# Side-chain replacements in a minibinder against an SMI1/KNR4 family protein

The site on this SMI1/KNR4 family protein from Neisseriaceae posed a mixed chemical problem: many carboxylates, which are costly to strip of water, lay among tyrosine rings and exposed loop backbone. All structures and outcomes described here were predicted by modelling, and none was tested experimentally.

Target sequence: MDLIERIRRFFAENEIGETAGTPDTPQDVADIGQMLNLRPNPLYQKIISEFGPCYLGLELYARHRPDDGVIIQTQWFRQAAQDAGLSGYEHFLAIADNGSGDKILLGADSNELFLFAHDSGEILPLAQEYGCAGTLDGLIGEYLEEEENRNGKEDKDAQAV

Starting binder, 84 residues: LIRRVVHEIKFFLKGKRTTYSEGVNQLQYLIKILENSKKYRKQYNELKNYKEYIEANKILSDEEKVEEIKEFLRKFLEEAEKLA

Co-folded model of the target and the binder:
Amino acid sequence: MDLIERIRRFFAENEIGETAGTPDTPQDVADIGQMLNLRPNPLYQKIISEFGPCYLGLELYARHRPDDGVIIQTQWFRQAAQDAGLSGYEHFLAIADNGSGDKILLGADSNELFLFAHDSGEILPLAQEYGCAGTLDGLIGEYLEEEENRNGKEDKDAQAV
Amino acid sequence: LIRRVVHEIKFFLKGKRTTYSEGVNQLQYLIKILENSKKYRKQYNELKNYKEYIEANKILSDEEKVEEIKEFLRKFLEEAEKLA
Repeated sequence: MDLIERIRRFFAENEIGETAGTPDTPQDVADIGQMLNLRPNPLYQKIISEFGPCYLGLELYARHRPDDGVIIQTQWFRQAAQDAGLSGYEHFLAIADNGSGDKILLGADSNELFLFAHDSGEILPLAQEYGCAGTLDGLIGEYLEEEENRNGKEDKDAQAV
Repeated sequence: LIRRVVHEIKFFLKGKRTTYSEGVNQLQYLIKILENSKKYRKQYNELKNYKEYIEANKILSDEEKVEEIKEFLRKFLEEAEKLA
């Protein structure tokens, strides 16, 4: 099943937990690349275009929400990376926060996720830091599987048989 | 909301390079997730009271505090899983 269709079904059928946000408009999505002078990741664009700001194992920034949106958060990241003396970071979007103050980064050419560890000023593969699926699609897939197992529809149906 | 809290705690506990400030930020983020919930008011209050306690503690070092936060979150997660 296509990942976007799986997310769509999850939000439509999930009675407990997270729901989709308001979709970003085509202009909202265009603004991201234009104002940051980069090409946004194609999977990320699809997600915010249909589901807007939403939680899929990470709280995704969309154009304006949460926390003023992905443009503001990426500009914060760029300033922090510059202050840390890094180079080669301008292609990253800061698409989420790890809940602890670090940004989760995504470039256009790969779904690989990176972490900006703001205390140390380093950009590190997310999988290295957390031992998780290290891609956007992998991380979302792990979350969806966990939530589908918890929903208990299959367990409740099995118990009723 | 509690399932988001469960997922976020699990993810936080996998982190290899956790500092005290990151632990405090995590507590604040979990509090934010639950702040408008009537259903999980008990869990919200537990998080809030613990954050106040650990921030007010002047005996433990930062390194000792981060380990206390992790232990609190492991116990909190155990109970939160039952609600998820």

Each variant was made from the template, meaning the best design so far, and compared with it. Replacements were carried forward only when a variant became the new template.

## The first helix and the surrounding charges

In H7L+K10Y+K32H, the binder gave up His7, which had rested against target Tyr55, Gly57 and Tyr143 and hydrogen-bonded to Glu146 and the Gly57 backbone. Binder Lys10 and Lys32 had formed salt bridges with target Glu146 and Asp67, respectively. The modelled interface deteriorated sharply. No reliable pose emerged, perhaps because several polar anchors disappeared together.

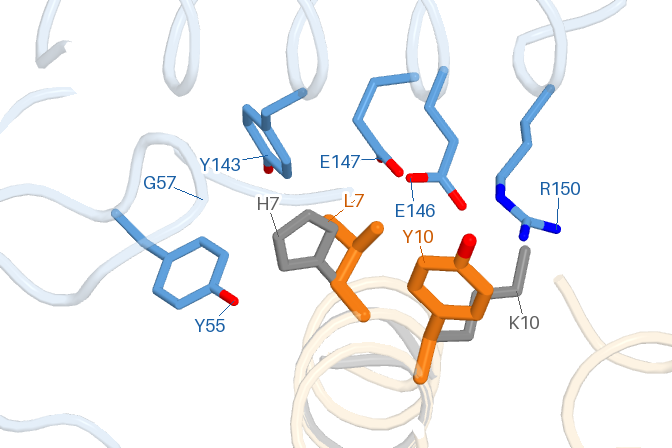
H7L and K10Y are overlaid on the template's pose near target Tyr55, Tyr143 and Glu146, with old side chains gray, new ones orange and target residues blue. Only one of the repeated predictions is pictured each time, with dashes for its possible hydrogen bonds; the discussion ignores those that don't recur across predictions.

R4F+E8P replaced binder Arg4, which paired with target Glu18 and Glu59, and binder Glu8, which hydrogen-bonded to target Tyr55. Both had lain against that ring. The calculation strongly disfavored the variant. Both new residues still met target Tyr55, and Phe4 reached target Ile16 and Thr19, but the salt bridges were gone and proline probably strained the helix.

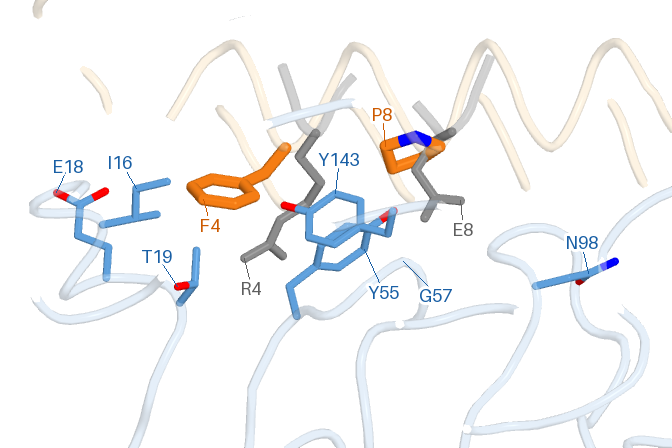
R4F and E8P are shown with target Ile16, Glu18 and Tyr55.

E8D+F11I+R17E shortened binder Glu8 beside target Tyr55, removed the Phe11 ring from target Leu126, Tyr130 and Cys132, and reversed the charge paired with target Glu122. A large predicted loss followed. The binder could not be placed with confidence; reduced nonpolar contact and repulsion between acids were both plausible causes.

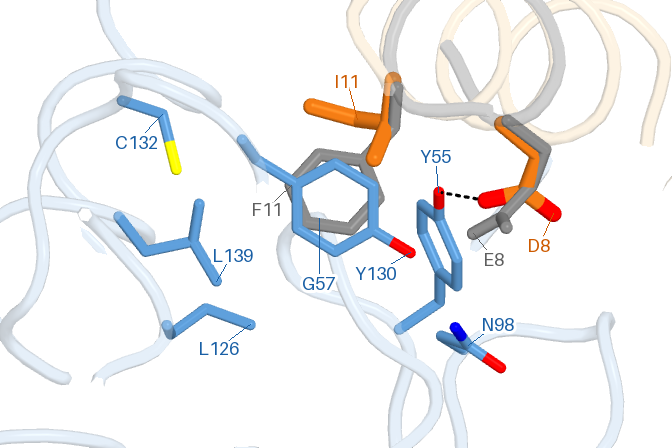
E8D and F11I appear with target Tyr55, Leu126, Tyr130 and Cys132.

K10R+K32L+E81R altered the binder's salt-bridge partners for target Glu146, Asp67 and Arg150, respectively. It was predicted to weaken binding greatly. Binder Arg10 kept its bridge, whereas Leu32 and Arg81 made no lasting contact, suggesting that the cost lay in the other two pairings.

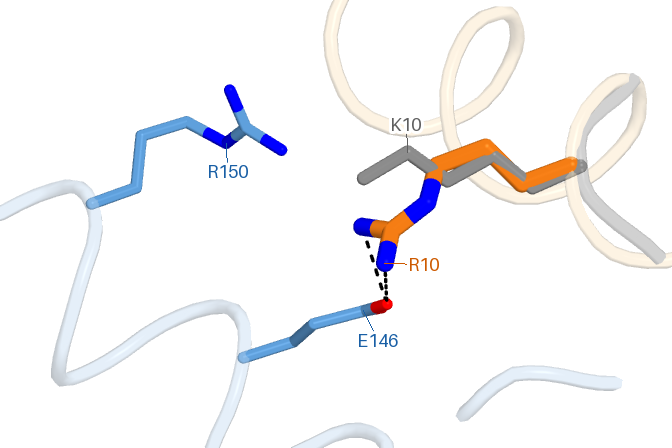
K10R is shown beside target Glu146 and Arg150.

E8Q+G15A changed binder Glu8, on target Tyr55, and the loop residue Gly15, which only grazed target Glu129 and Tyr130. The modelled interface improved, and this variant became the template. Binder Gln8 preserved the hydrogen bond and packing with Tyr55, Ala15 settled against Tyr130, and Gln26 gained contacts with target Gly99. Shedding a negative charge near an acidic surface and adding a methyl group against a ring may both have helped.

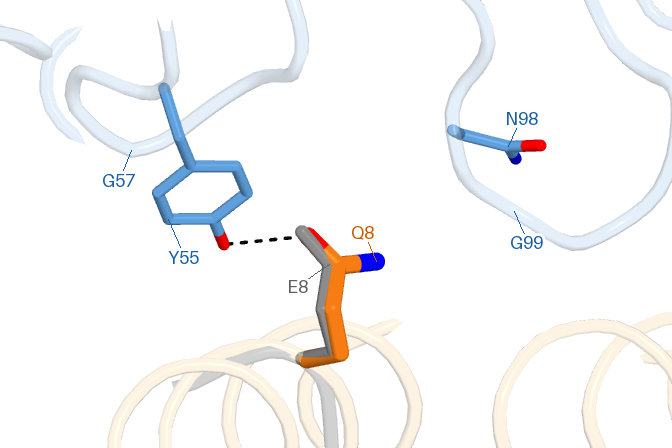
E8Q is shown with target Tyr55, Gly57, Asn98 and Gly99.

## The second helix and the target's Glu59 and Ser100 loops

Q28E+Y29K replaced binder Gln28, which had no stable partner, and Tyr29, which hydrogen-bonded to target Glu59 and lay against Gly99. The calculation disfavored the pair. Lys29 formed a salt bridge with Glu59, but packing against target Gly99 was lost, as was that of binder Gln8 against target Tyr55. Those losses or the added acid may have outweighed the bridge.

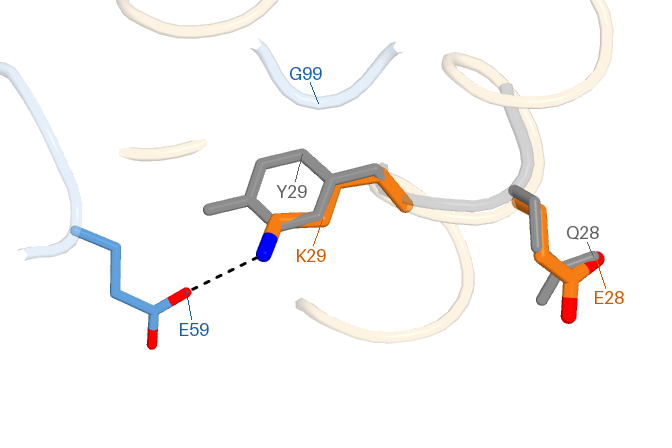
Y29K and Q28E appear with target Glu59 and Gly99.

R4L+Y29Q exchanged both binder residues that engaged target Glu59. The result was a large predicted loss. Leu4 merely brushed Glu59, Gln29 scarcely reached target Gly99, and binder Gln8 lost its hydrogen bond to target Tyr55. Neutral side chains apparently could not substitute for the arginine's charge pairing.

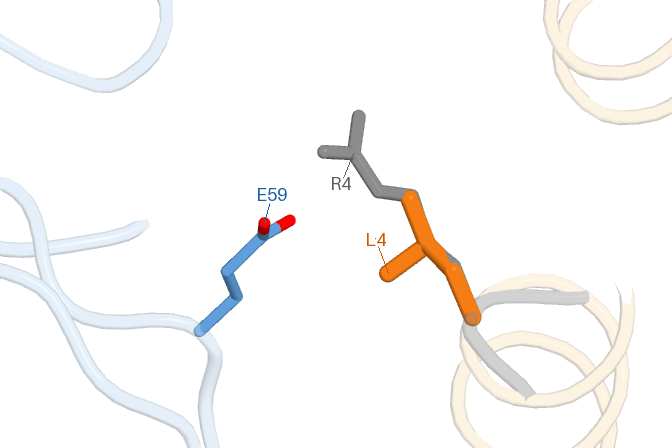
R4L is shown near target Glu59, with the old binder laid onto the new pose.

E22N+Y29K+A84L replaced binder Glu22, which contacted target Ser100 but sat near the like charges of Asp102 and Asp119. It also changed binder Tyr29, on target Glu59 and Gly99, and binder Ala84, at the edge of target Arg150. The variant was predicted to strengthen binding and became the template. Asn22 kept the Ser100 contacts and hydrogen-bonded to Asp102, Lys29 bridged to Glu59 while touching Gly99, and Leu84 lay along Arg150, which lost its bridge to binder Glu81. Relief of repulsion was a likely contributor. Because Y29K had also appeared in a disfavored variant, its own value remained uncertain.

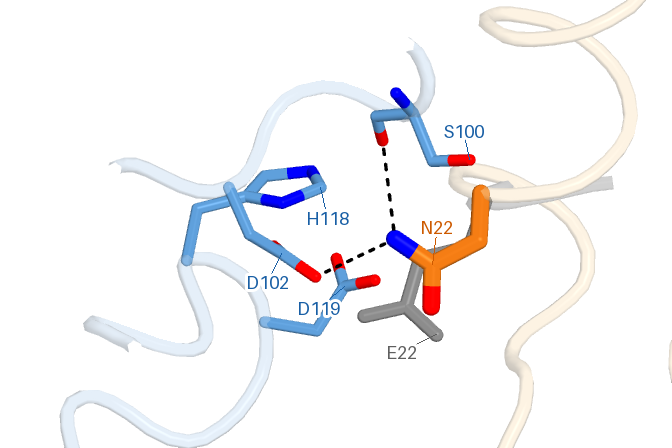
E22N is shown among target Ser100, Asp102, His118 and Asp119.

## The binder's loop, its neighbors and the outer helices

V6I+R41K made conservative changes at binder Val6, marginally in contact with target Arg150, and binder Arg41, which had no steady partner. The modelled interface was essentially unchanged, and the template stayed. Neither new side chain engaged the target more closely.

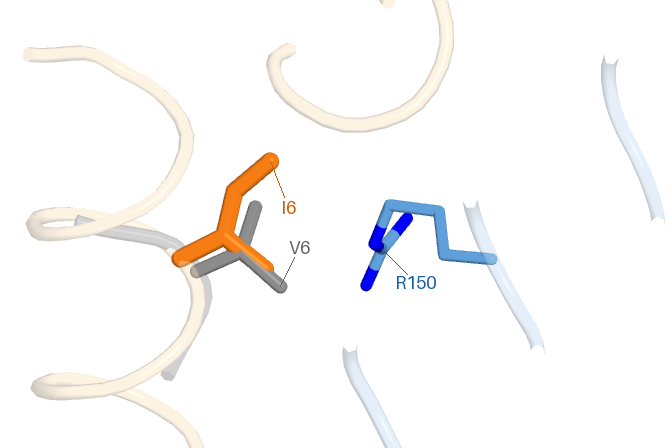
V6I appears beside target Arg150.

F12V+R17S+T19D changed binder Phe12, which skimmed target Ser100, and the loop residues Arg17, now paired with target Glu129, and Thr19, hydrogen-bonded to target Asp119. The calculation heavily disfavored it. Val12 and Ser17 held no contacts, and Asp19 faced Asp119 with like charge, so attraction had probably given way to repulsion.

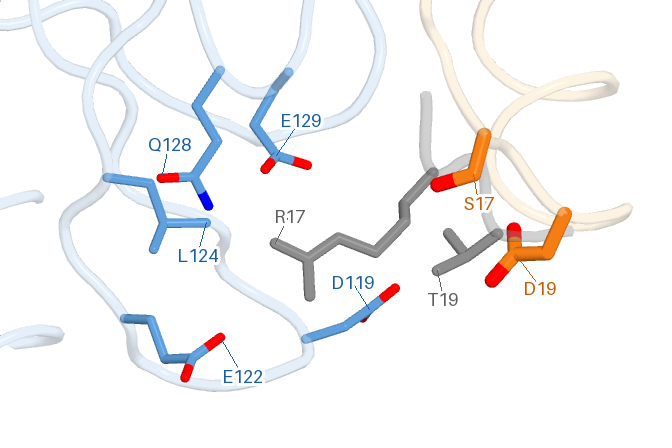
R17S and T19D are shown with target Asp119, Glu122 and Glu129.

F12W+R17Q enlarged the binder ring near target Ser100 and neutralized the partner of target Glu129. Predicted binding weakened markedly. Trp12 remained peripheral, Gln17 found no partner, and binder Arg3 lost contacts with target Arg150 and Asn151. The missing loop salt bridge was a plausible cause, although the tryptophan could have contributed.

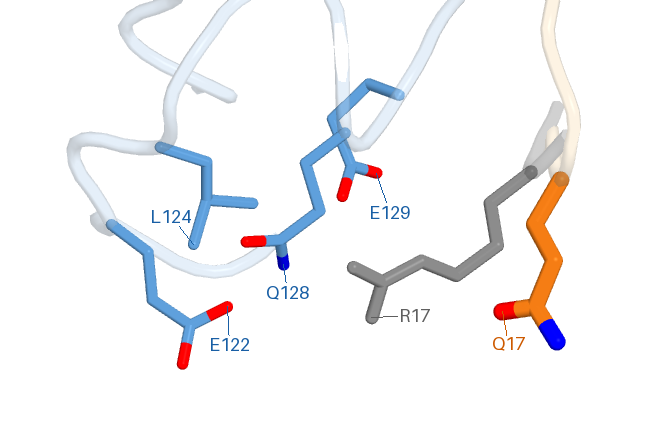
R17Q appears with target Glu122, Leu124, Gln128 and Glu129.

N49D+E78K altered residues in the binder's third and fourth helices that had no persistent target contact. The calculation showed no clear preference, and the template was retained. The new side chains also stayed unengaged, which probably explained the tolerance.

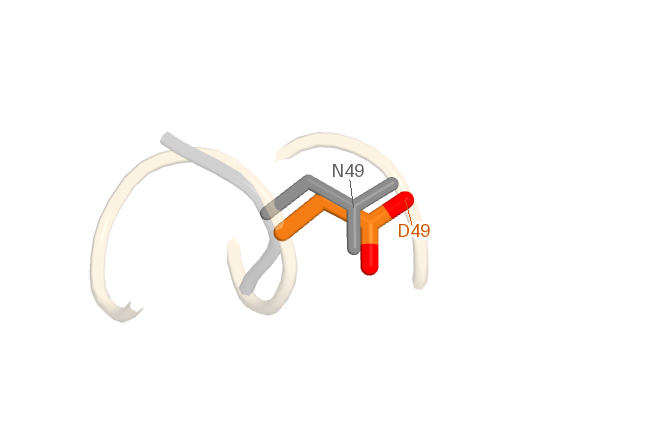
N49D is shown with no target residue close enough to draw.

## The contacts around target Tyr130

F11I+F12L made two binder rings aliphatic: Phe11, resting on target Tyr130, and Phe12, just within reach of target Ser100. The modelled interface deteriorated severely. Ile11 still touched Tyr130 and Leu12 remained marginal, although binder Arg4 lost its bridge to target Glu18. The contacts did not fully explain so large an effect; β-branched isoleucine may have suited the helix poorly.

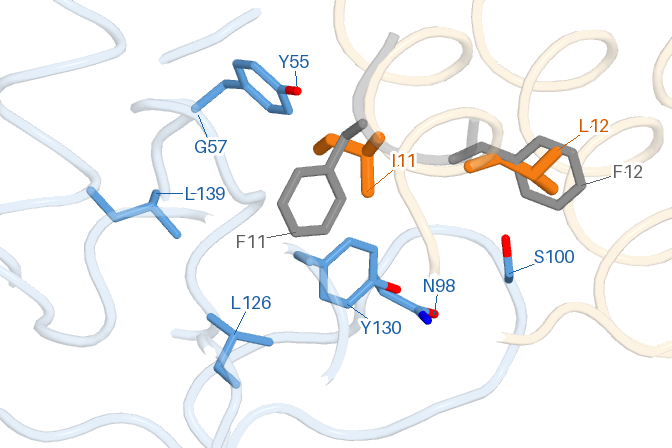
F11I and F12L are shown with target Ser100, Leu126 and Tyr130.

F11V+Q26W replaced the same ring on target Tyr130 along with binder Gln26, a hydrogen-bond partner of target Ser100. The predicted loss was large. No dependable pose was found. Valine may have left a gap, or tryptophan may have crowded the target loop.

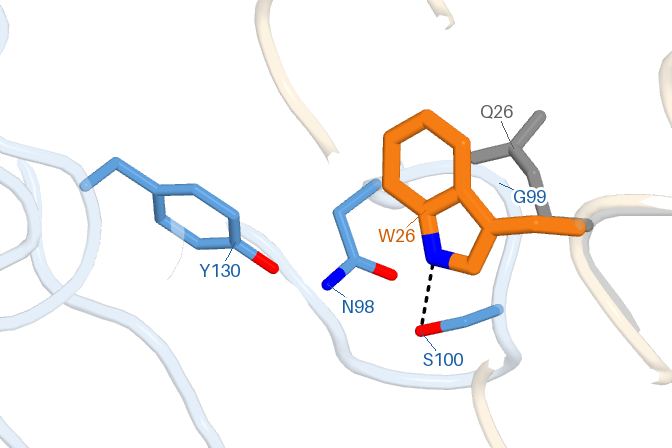
Q26W appears near target Asn98, Gly99, Ser100 and Tyr130.

R4E+F11I+K16I changed binder Arg4, bridged to target Glu18 and Glu59, binder Phe11, on target Tyr130, and binder Lys16, bonded to the backbone of target Gln128 and Glu129. It was strongly disfavored by the calculation. Glu4 confronted Glu59, Ile11 shifted to target Tyr55 and Asn98, and Ile16 kept the Glu129 backbone bond but lost the Gln128 bond. Charge reversal probably compounded the loss of the ring.

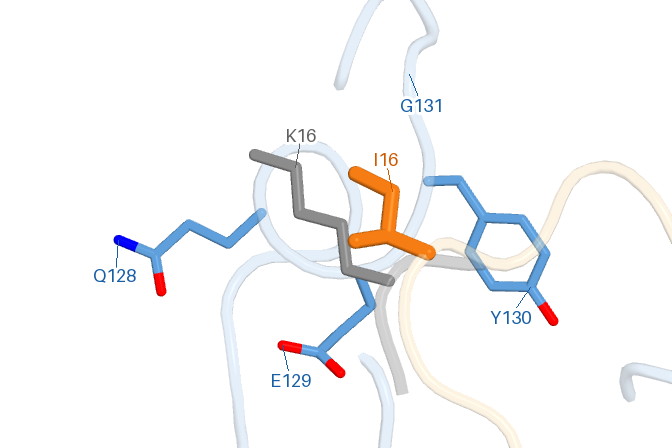
K16I is shown with target Gln128, Glu129 and Tyr130.

## The target's terminal helix and the Tyr55 patch

R3K+N25L replaced binder Arg3, which bridged to target Glu147 and Glu154 and contacted Arg150 and Asn151, and binder Asn25, bonded to the backbone of target Ser100. Predicted binding stayed about level, so the template was kept. Lys3 made only glancing contacts, while Leu25 still lay against Ser100. New contacts, including a hydrogen bond from binder Gln26 to the backbone of target Asn98, may have compensated.

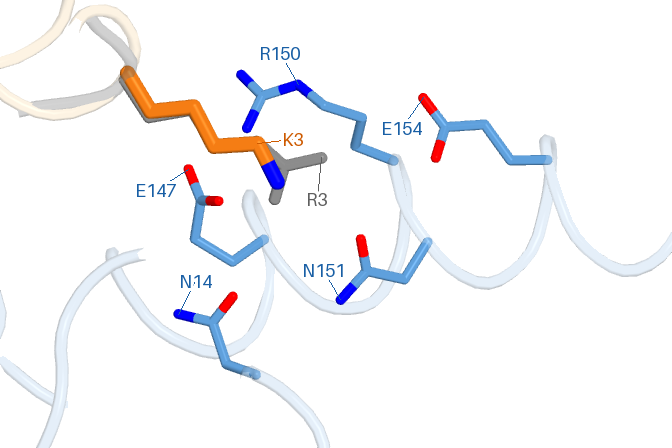
R3K appears with target Glu147, Arg150, Asn151 and Glu154.

L1M+L84Q changed the binder's two ends, where Leu1 had no regular partner and Leu84 leaned on target Arg150. The calculation favored this variant, which became the template. Met1 remained free and Gln84 kept the Arg150 contact. Elsewhere, binder Lys16 gained packing against target Gln128, and binder Arg17 added a bridge to target Glu122. A polar amide may have suited the charged edge, but the local contacts offered no clear explanation.

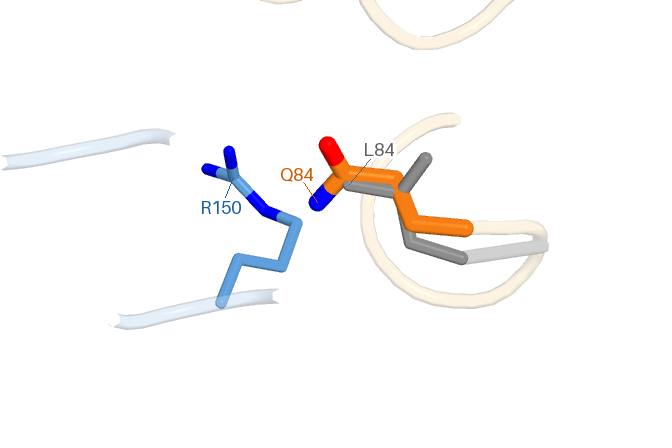
L84Q is shown beside target Arg150.

H7S+Q8W+R17Y replaced binder His7 and Gln8, both hydrogen-bonded to target Tyr55, and binder Arg17, paired with target Glu122 and Glu129. The modelled interface deteriorated greatly. Trp8 spread across target Tyr55, Glu59, Asn98 and Gly99, but Ser7 no longer reached target Gly57 or Tyr143, and Tyr17 hardly met Glu129. Broader packing apparently did not repay the lost hydrogen bonds and salt bridges.

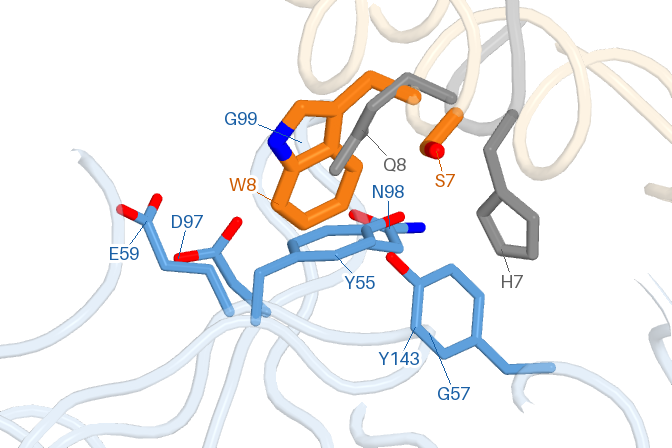
Q8W and H7S appear with target Tyr55, Glu59, Asn98 and Tyr143.

## What the target asks of a binder

The best design combined E8Q+G15A, E22N+Y29K and L1M, with Gln84 reached by way of leucine. The calculation favored it far above the starting binder and modelled its interface with confidence.

Final sequence: MIRRVVHQIKFFLKAKRTTYSNGVNQLQKLIKILENSKKYRKQYNELKNYKEYIEANKILSDEEKVEEIKEFLRKFLEEAEKLQ

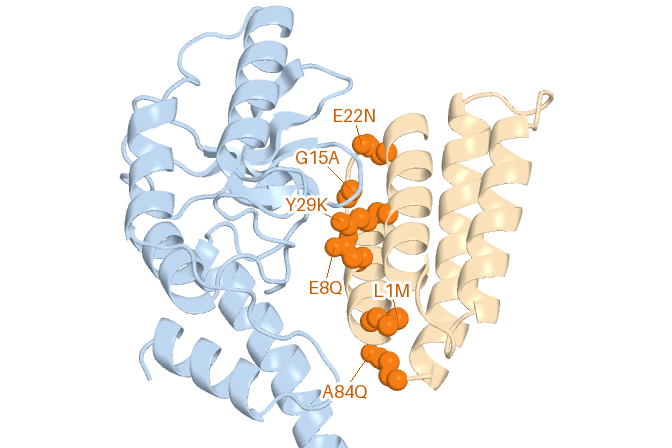
The whole complex is shown with the target pale blue, the binder pale orange and side chains that differ from the start as orange spheres.

The predictions favored a first helix with a cation, Arg4, facing target Glu18 and Glu59, side chains that both pack and hydrogen-bond, His7 and Gln8, against target Tyr55, and an aromatic Phe11 on target Tyr130. In the binder's loop they favored a small Ala15 against the same ring, Lys16 along the target backbone, Arg17 between target Glu122 and Glu129, and a hydroxyl at position 19 for target Asp119. Neutral amides at binder positions 22 and 26 suited the target's Ser100 loop, and Lys29 supplied a countercharge for target Glu59. Binder positions 3 and 25 tolerated the replacements tried, as did positions 6, 41, 49 and 78.

Every variant that replaced binder Arg4, His7, Phe11 or Arg17, or Lys10 together with Lys32, suffered a large predicted loss, although none of these residues was changed alone. Overall, the predictions favored keeping those salt bridges and rings, and avoiding acids beside target carboxylates, proline within the first helix, and bulk added at the expense of polar contacts.